The target is a CENP-V/GFA domain-containing protein from Caenispirillum. Its site consists of a short strand, nearby loops and a charged stretch of helix.

Target sequence: MTEPANPAGETAAPGSAGSATHEGGCLCGIVRFTVQGPPVRADWCHCRECQRSSGSAAIPWGAWPAESFRITEGEHHLSCFSSTYRGQRHFCRECGATLHMTDPTEERGTVGVPLTALDDPTVASPTCHSWVSERVPWAQGTDDLPVHEKDMPE

Starting 90-residue minibinder: PEDEIENIFVHLNTMGQLNPRAKELYEEFMAILVPFARKPDPTPAEIDEVLRRGNALKEQAFALLSPEEQELTLQRARRRLEQQGIEFIP

The two are predicted to dock like this:
């Protein structure tokens, strides 16, 4: 399974951004979204599906409670690819930008949002690397963050 | 059982991309699969039943396809599953 499973990557004091609204969107501006508060976890996911879907060596995910995520504009321009039965990858069909990921087998799960899709991508930072078992050799990280062979522990 | 379920899913999802009638059967499978996947401890009988129903839907959907769509399905499903490290089951 290629979903990010990272504990919240917030380094700021607990609760300092609990009600804050953060905006983001796709490359062409048609699809917009908001998230409320900090993510509950954040990780660099190195799985092959993240690599293929983005064209990057890894995706820096933040995970928000589903109720904290909302598409505010352009919802009918989203397309979805179900890469595994647990992974729905939503993207703007006009410009290709990855926007969020859901798991239809979880009733009230989290929504994965690339931190880099936020207007301010520094709202949170990844706290670990997941799926390093699939990391490409030339994309070795330079940080000291924890690594996990597959999904991070919950 | 996850690899077997993933096989059925990938076949049906692939067929649904190629053929609208097959897409209806894919959606029928998802209506079975999602509640099953939410169970914390499915019994062996529950697992066997979801596989039985899923394989039946896979066979029904495959039979709807033209020979070209059938060949594309097998080619694409194999590629998707092998890229995930999962053994392809025709």
């Amino acid at each position: 399974m290629t979903e990010p499973a990272n504990p919240a990557g917030e380094t700021a004091a607990p609760g300092s951004a609990g009600s804050a609204t953060h905006e983001g969107g796709c490359l062409c501006g048609i699809v917009r979204f908001t998230v409320q508060g900090p993510p509950v976890r954040a990780d660099w996911c190195h799985c092959r599906e993240c690599q293929r879907s983005s064209g990057s060596a890894a995706i820096p995910w933040g995970a928000w409670p589903a109720e904290s995520f909302r598409i505010t504009e352009g919802e009918h321009h989203l397309s979805c690819f179900s890469s595994t039965y647990r992974g729905q990858r939503h993207f703007c069909r006009e410009c290709g930008a990855t926007l969020h990921m859901t798991d239809p087998t979880e009733e009230r799960g989290t929504v994965g949002v690339p931190l880099t899709a936020l207007d301010d991508p520094t709202v949170a930072s990844p706290t670990c690397h997941s799926w390093v078992s699939e990391r490409v050799p030339w994309a070795q990280g330079t940080d000291d963050l924890p690594v996990h062979e597959k999904d991070m522990p919950e | 059982p996850e690899d077997e379920i993933e096989n059925i899913f990938v076949h049906l999802n692939t067929m649904g991309q190629l053929n609208p009638r097959a897409k209806e059967l894919y959606e029928e499978f998802m209506a079975i699969l999602v509640p099953f996947a939410r169970k914390p401890d499915p019994t062996p009988a529950e697992i066997d039943e979801v596989l039985r129903r899923g394989n039946a839907l896979k066979e029904q959907a495959f039979a709807l396809l033209s020979p070209e769509e059938q060949e594309l399905t097998l080619q694409r499903a194999r590629r998707r599953l092998e890229q995930q490290g999962i053994e392809f089951i025709p």

The binder's first helix lies against target Ser82, Thr84, Tyr85 and Arg86. Its second helix meets Tyr85 and the target's Pro104–Glu107 loop, while its fourth reaches target Phe81–Ser83 and Arg52. The starting design serves as the current lead until a mutant surpasses it. All structures and effects described here come from computer modelling, so they are plausible but untested by experiment.

## Mutant 1

What happens when the binder's second helix takes Tyr26→Phe + Arg38→Pro?

Predicted affinity is far lower. Binder Tyr26 only grazes target Ser82, but Arg38 hydrogen-bonds to the backbone of target Pro104 and rests against Thr105 and Glu107. Proline cannot donate that bond and may distort the helix. The mutant has no reliable placement on the target, however, and neither mutation is tested alone.

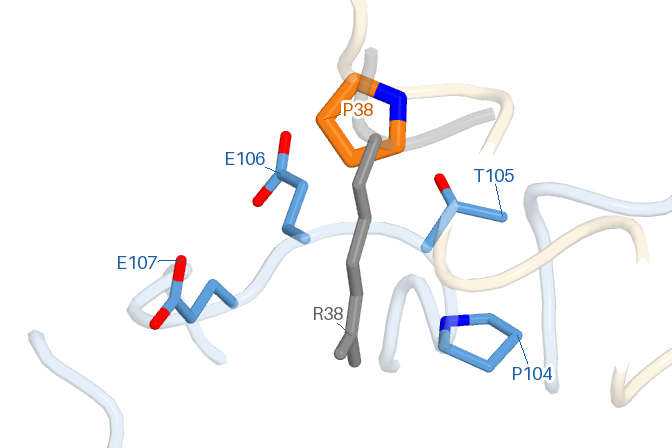
Binder Arg38→Pro, with the old side chain in gray, the new one in orange and target Pro104–Glu107 in blue. Only one of the repeated predictions is pictured each time, with dashes for its possible hydrogen bonds; the discussion ignores those that don't recur across predictions.

## Mutant 2

How does the binder fare with Glu2→Gln + Arg80→Lys, in its first and fourth helices?

The pair is computed to be unfavorable. Position 2 gives up its salt bridge with target Arg86. Binder Arg80 lies against target Phe81 and hydrogen-bonds to the Ser82 backbone, whereas lysine merely brushes Phe81, suggesting that positive charge cannot substitute for arginine's flat guanidinium group. Binder Glu6 also loses its bond to the target's Tyr85 backbone, and binder Gln83 its contact with target Arg52.

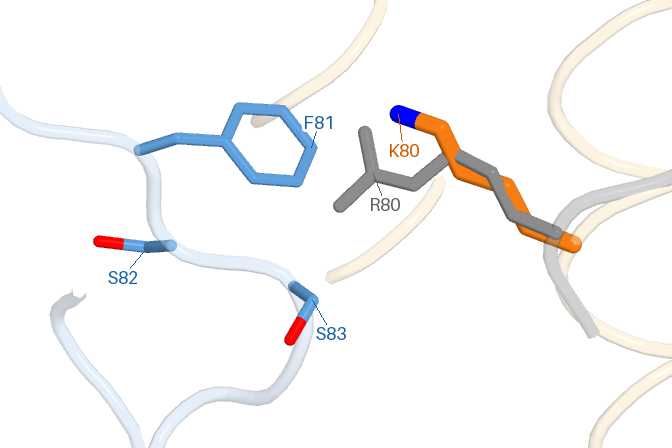
Binder Arg80→Lys beside target Phe81, Ser82 and Ser83.

## Mutant 3

What does Arg80→Lys + Gln84→His do in the binder's fourth helix?

The modelled interface deteriorates. Position 84 trades a hydrogen bond to the target's Ser83 backbone for one to Glu49, and packs against Glu49 and Thr84. Binder Lys80 finds no stable partner, though, and binder Glu2, Glu6 and Gln83 all lose interactions, which probably outweighs anything histidine adds.

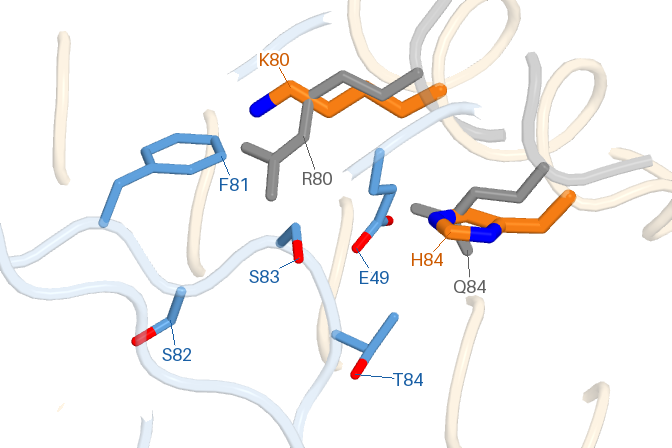
Binder Arg80→Lys + Gln84→His with target Glu49 and Phe81–Thr84.

## Mutant 4

What follows from Glu6→Leu + Arg80→Tyr, in the binder's first and fourth helices?

The result is a large predicted loss, and no dependable bound arrangement emerges. In the current lead, Glu6 and Arg80 hydrogen-bond to the target backbone at Tyr85 and Ser82, respectively. Leucine's side chain cannot hydrogen-bond, and tyrosine differs from arginine in reach and shape, so both helices may lose an anchor.

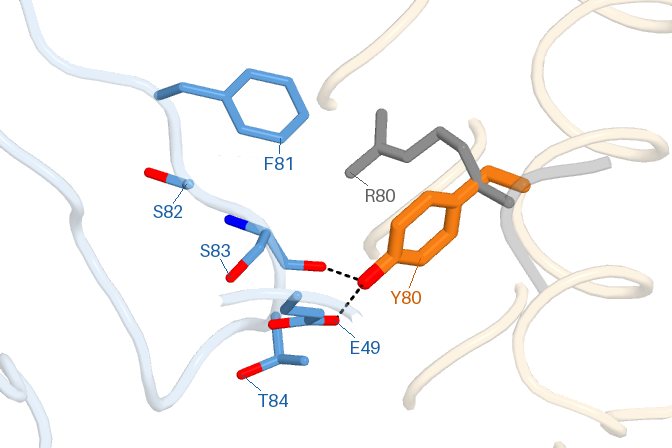
Binder Arg80→Tyr near target Glu49 and Phe81–Thr84.

## Mutant 5

How does Glu2→Met + Gln17→Asp in the first helix affect the binder?

It is predicted to be neutral, and the current lead stays. Binder Met2 replaces the salt bridge to target Arg86 with packing against Tyr85, while position 17 loses a faint touch on target Phe81. Binder Val34 and Arg38 gain interactions with target Thr105. The salt bridge appears replaceable, perhaps because these gains offset it.

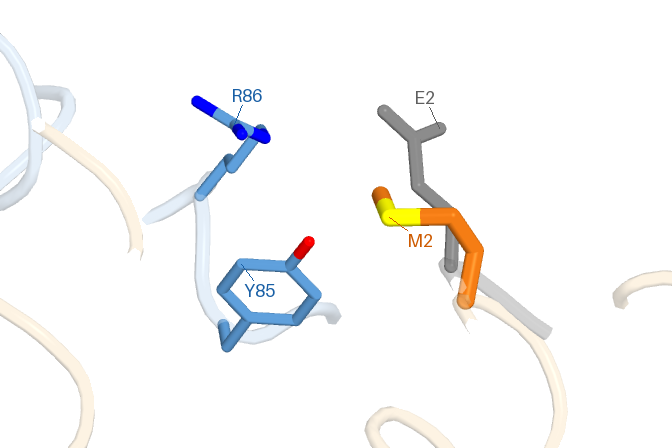
Binder Glu2→Met next to target Tyr85 and Arg86.

## Mutant 6

What is the effect of Glu6→Ala + Arg38→Leu on the binder?

It is predicted to be strongly deleterious. The original side chains hydrogen-bond to the target backbone at Tyr85 and Pro104, which neither nonpolar replacement can do. That is a plausible cause, but the mutant's position is too uncertain to reveal any new contacts.

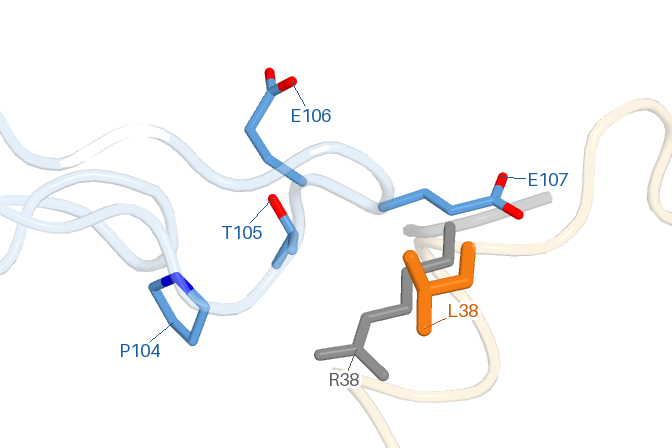
Binder Arg38→Leu at the target's Pro104–Glu107 loop.

## Mutant 7

What happens with Phe9→His + Gln84→Leu, in the binder's first and fourth helices?

Predicted affinity is higher, and this mutant becomes the current lead. Binder His9 retains phenylalanine's packing against target Ser82, Thr84 and Tyr85, and its polar ring may suit these hydroxyl-bearing neighbors. Binder Leu84 gives up the bond to the target's Ser83 backbone but settles against Glu49 and Thr84, presumably covering their nonpolar portions. Either mutation, or both, could supply the benefit.

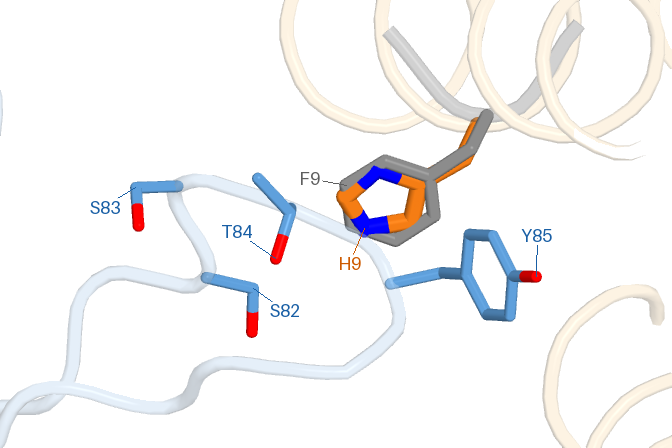
Binder Phe9→His alongside target Ser82–Tyr85.

## Mutant 8

How does the binder respond to Glu6→Gln + Val34→Ala, in its first and second helices?

There is a predicted loss. Binder Gln6 preserves glutamate's contacts with target Thr84 and Tyr85, including the backbone bond, but Ala34 scarcely reaches target Pro104, where valine sits. Binder Met30 now meets that proline, while binder Arg38 moves its backbone bond from target Pro104 to Thr105 and stops packing against Thr105. This rearrangement suggests that valine's bulk helps seat the loop, though the charge lost at position 6 may also matter.

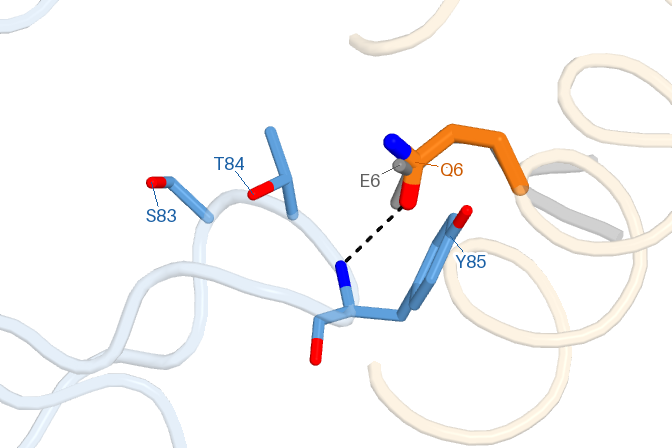
Binder Glu6→Gln with target Ser83, Thr84 and Tyr85.

## Mutant 9

What comes of Arg79→Ala + Gln83→Leu in the binder's fourth helix?

The modelled interface improves, and both mutations join the current lead. Binder Gln83 contacts target Arg52, whereas Leu83 spans Arg48 and Arg52, plausibly using the hydrocarbon stems of these arginines. Position 79 has no persistent target contact before or after, but removing its positive charge could ease repulsion, so leucine cannot take sole credit.

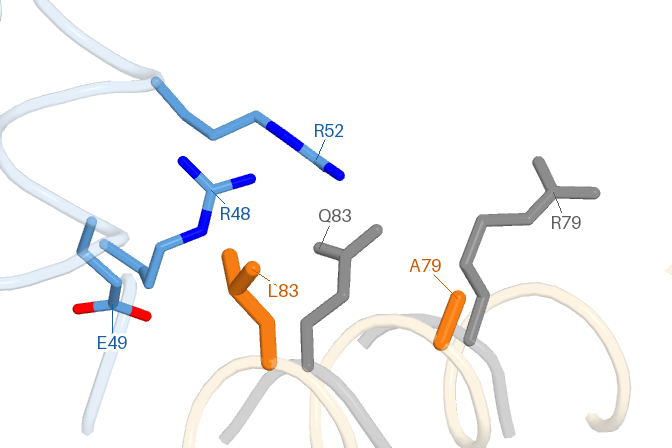
Binder Arg79→Ala + Gln83→Leu with target Arg48, Glu49 and Arg52.

## Mutant 10

How do the aromatic side chains of Glu2→Trp + Leu83→Tyr affect the binder?

They are computed to be highly unfavorable. Binder Glu2 now only skims target Tyr85 and Arg86, and tryptophan makes fuller contact with Tyr85. Binder Tyr83, however, leaves target Arg48 and Arg52 for Glu49. Losing leucine's fit is a likely explanation, although tryptophan's bulk may carry its own cost.

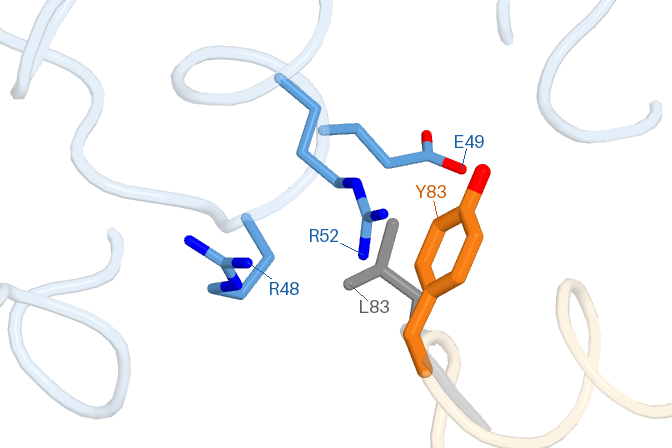
Binder Leu83→Tyr near target Arg48, Glu49 and Arg52.

## Mutant 11

What does Ala37→Tyr + Arg38→Val do in the binder's second helix?

The modelled interface deteriorates sharply. Binder Tyr37 keeps alanine's contact with target Thr105 and adds Tyr85. Binder Val38 retains only target Glu107, losing Thr105 and the Pro104 backbone bond. Every mutant so far that replaces Arg38 fares much worse, which implicates this arginine without isolating it.

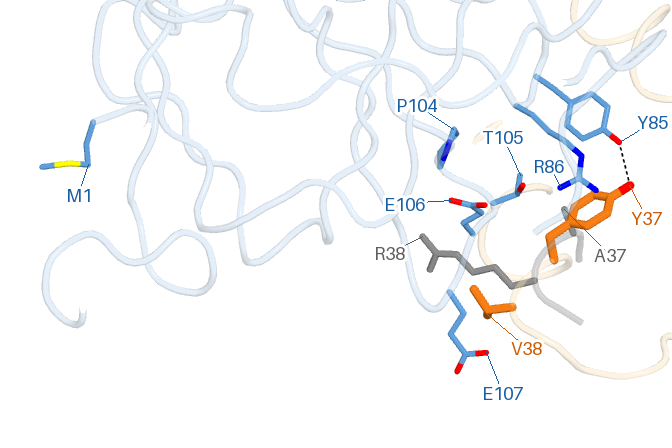
Binder Ala37→Tyr + Arg38→Val with target Tyr85, Arg86 and Pro104–Glu107.

## Mutant 12

What results from Glu6→Arg + His9→Asn in the binder's first helix?

Predicted affinity falls steeply, and the binder cannot be placed with confidence. In the current lead, Glu6 and His9 both press against target Thr84 and Tyr85 and hydrogen-bond to the Tyr85 backbone. Reversing one side chain's charge while removing the other's ring probably disrupts this shared grip.

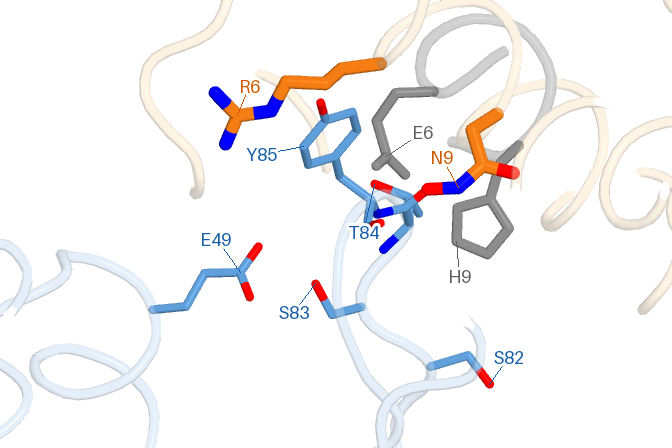
Binder Glu6→Arg + His9→Asn with target Glu49 and Ser82–Tyr85.

## Mutant 13

What if the same helix instead carries Ile5→Pro + His9→Asn?

This combination brings a large predicted loss. Binder Ile5 nestles against target Tyr85, which proline hardly reaches. Binder Asn9 still contacts that tyrosine but lacks histidine's backbone bond and its packing against target Ser82 and Thr84. Reduced coverage may explain the loss, and proline may also disturb the helix.

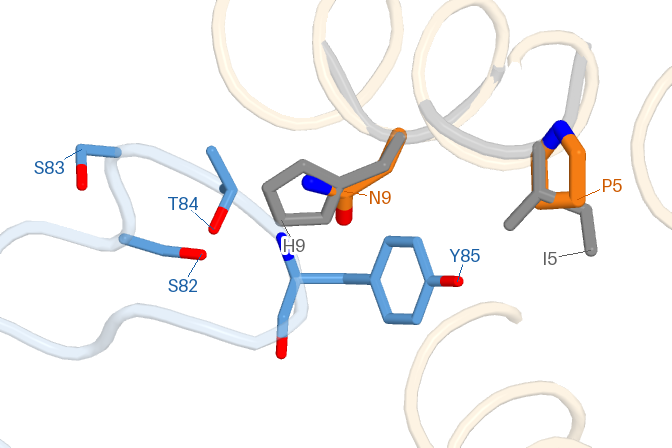
Binder Ile5→Pro + His9→Asn beside target Ser82–Tyr85.

## Mutant 14

How does the binder fare with Leu83→Trp + Leu84→Gln in its fourth helix?

The pair is predicted to be deleterious. Binder Trp83 keeps target Arg52 but loses Arg48. Binder Gln84 recovers its original bond to the target's Ser83 backbone at the expense of packing against Glu49 and Thr84. The two leucines seem to fit this surface better than a large ring and a hydrogen-bonding amide.

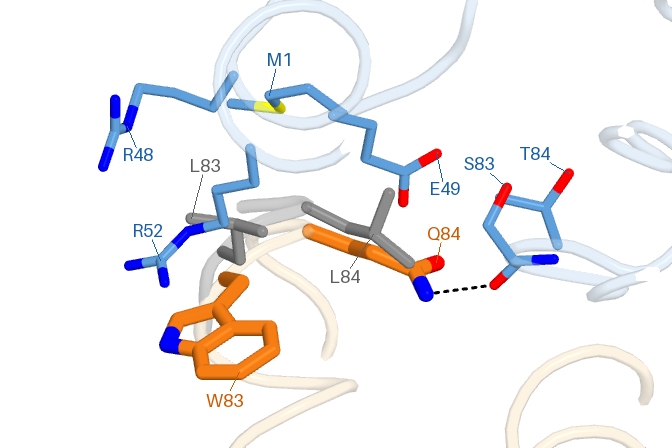
Binder Leu83→Trp + Leu84→Gln with target Arg48, Glu49, Arg52, Ser83 and Thr84.

## Mutant 15

What is the effect of Gln17→Leu + Met30→Gln, in the binder's first and second helices?

Predicted affinity is lower. Position 17 grazes target Phe81 either way, while position 30 loses light contact with target Tyr85 and Pro104. Binder His9 switches its backbone bond from target Tyr85 to Ser82, and binder Arg80 gains one to target Ser83. These mixed changes do not clearly explain the result.

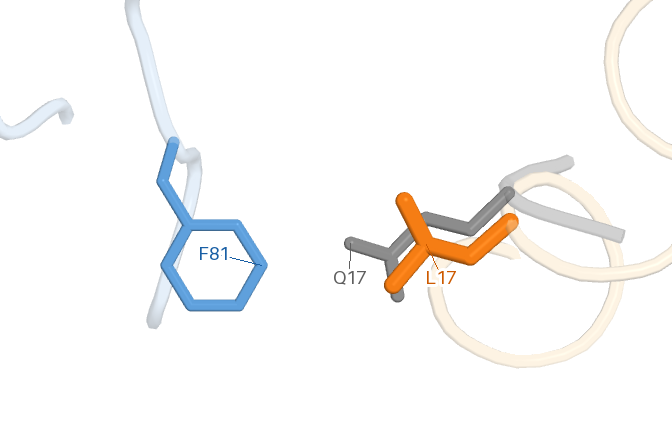
Binder Gln17→Leu near target Phe81.

## What the target wants

The best design overall is mutant 9, carrying Phe9→His + Arg79→Ala + Gln83→Leu + Gln84→Leu. Its predicted affinity is far higher than the starting design's, and its interface is modelled with confidence.

Final sequence: PEDEIENIHVHLNTMGQLNPRAKELYEEFMAILVPFARKPDPTPAEIDEVLRRGNALKEQAFALLSPEEQELTLQRARARLELLGIEFIP

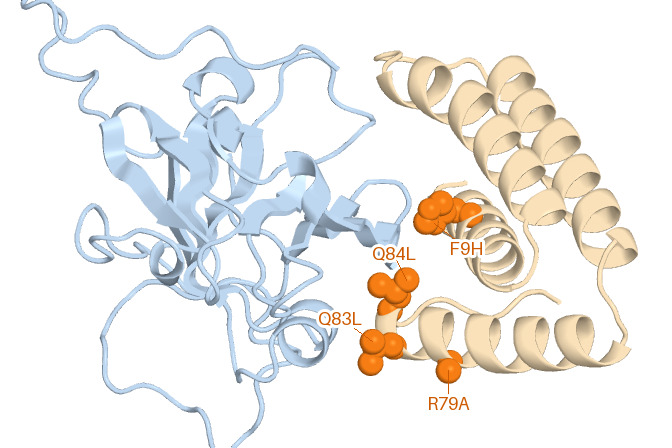
The final complex, with the target in pale blue, the binder in pale orange and side chains that differ from the start as orange spheres.

The predictions favor a binder that surrounds target Tyr85 with hydrophobic Ile5 and Leu33 and with polar Glu6 and His9, which bond to its backbone. At the target's Pro104–Glu107 loop, they favor binder Val34 and Ala37 for compact packing, with Arg38 as a long hydrogen-bond donor. Binder Arg80 plays a similar part at target Phe81 and Ser82. Leucines at binder positions 83 and 84 suit target Arg48, Glu49, Arg52 and Thr84, despite that surface's charges.

Because the mutations come in pairs, preferences at single positions remain inferences. The predictions argue against replacing binder Arg38 or Arg80, changing Glu6, shrinking Val34 or His9, placing large aromatics at position 83, or introducing proline at helical contacts. They favor keeping the backbone bonds at target Ser82, Tyr85 and Pro104, whereas the salt bridge to target Arg86 appears dispensable.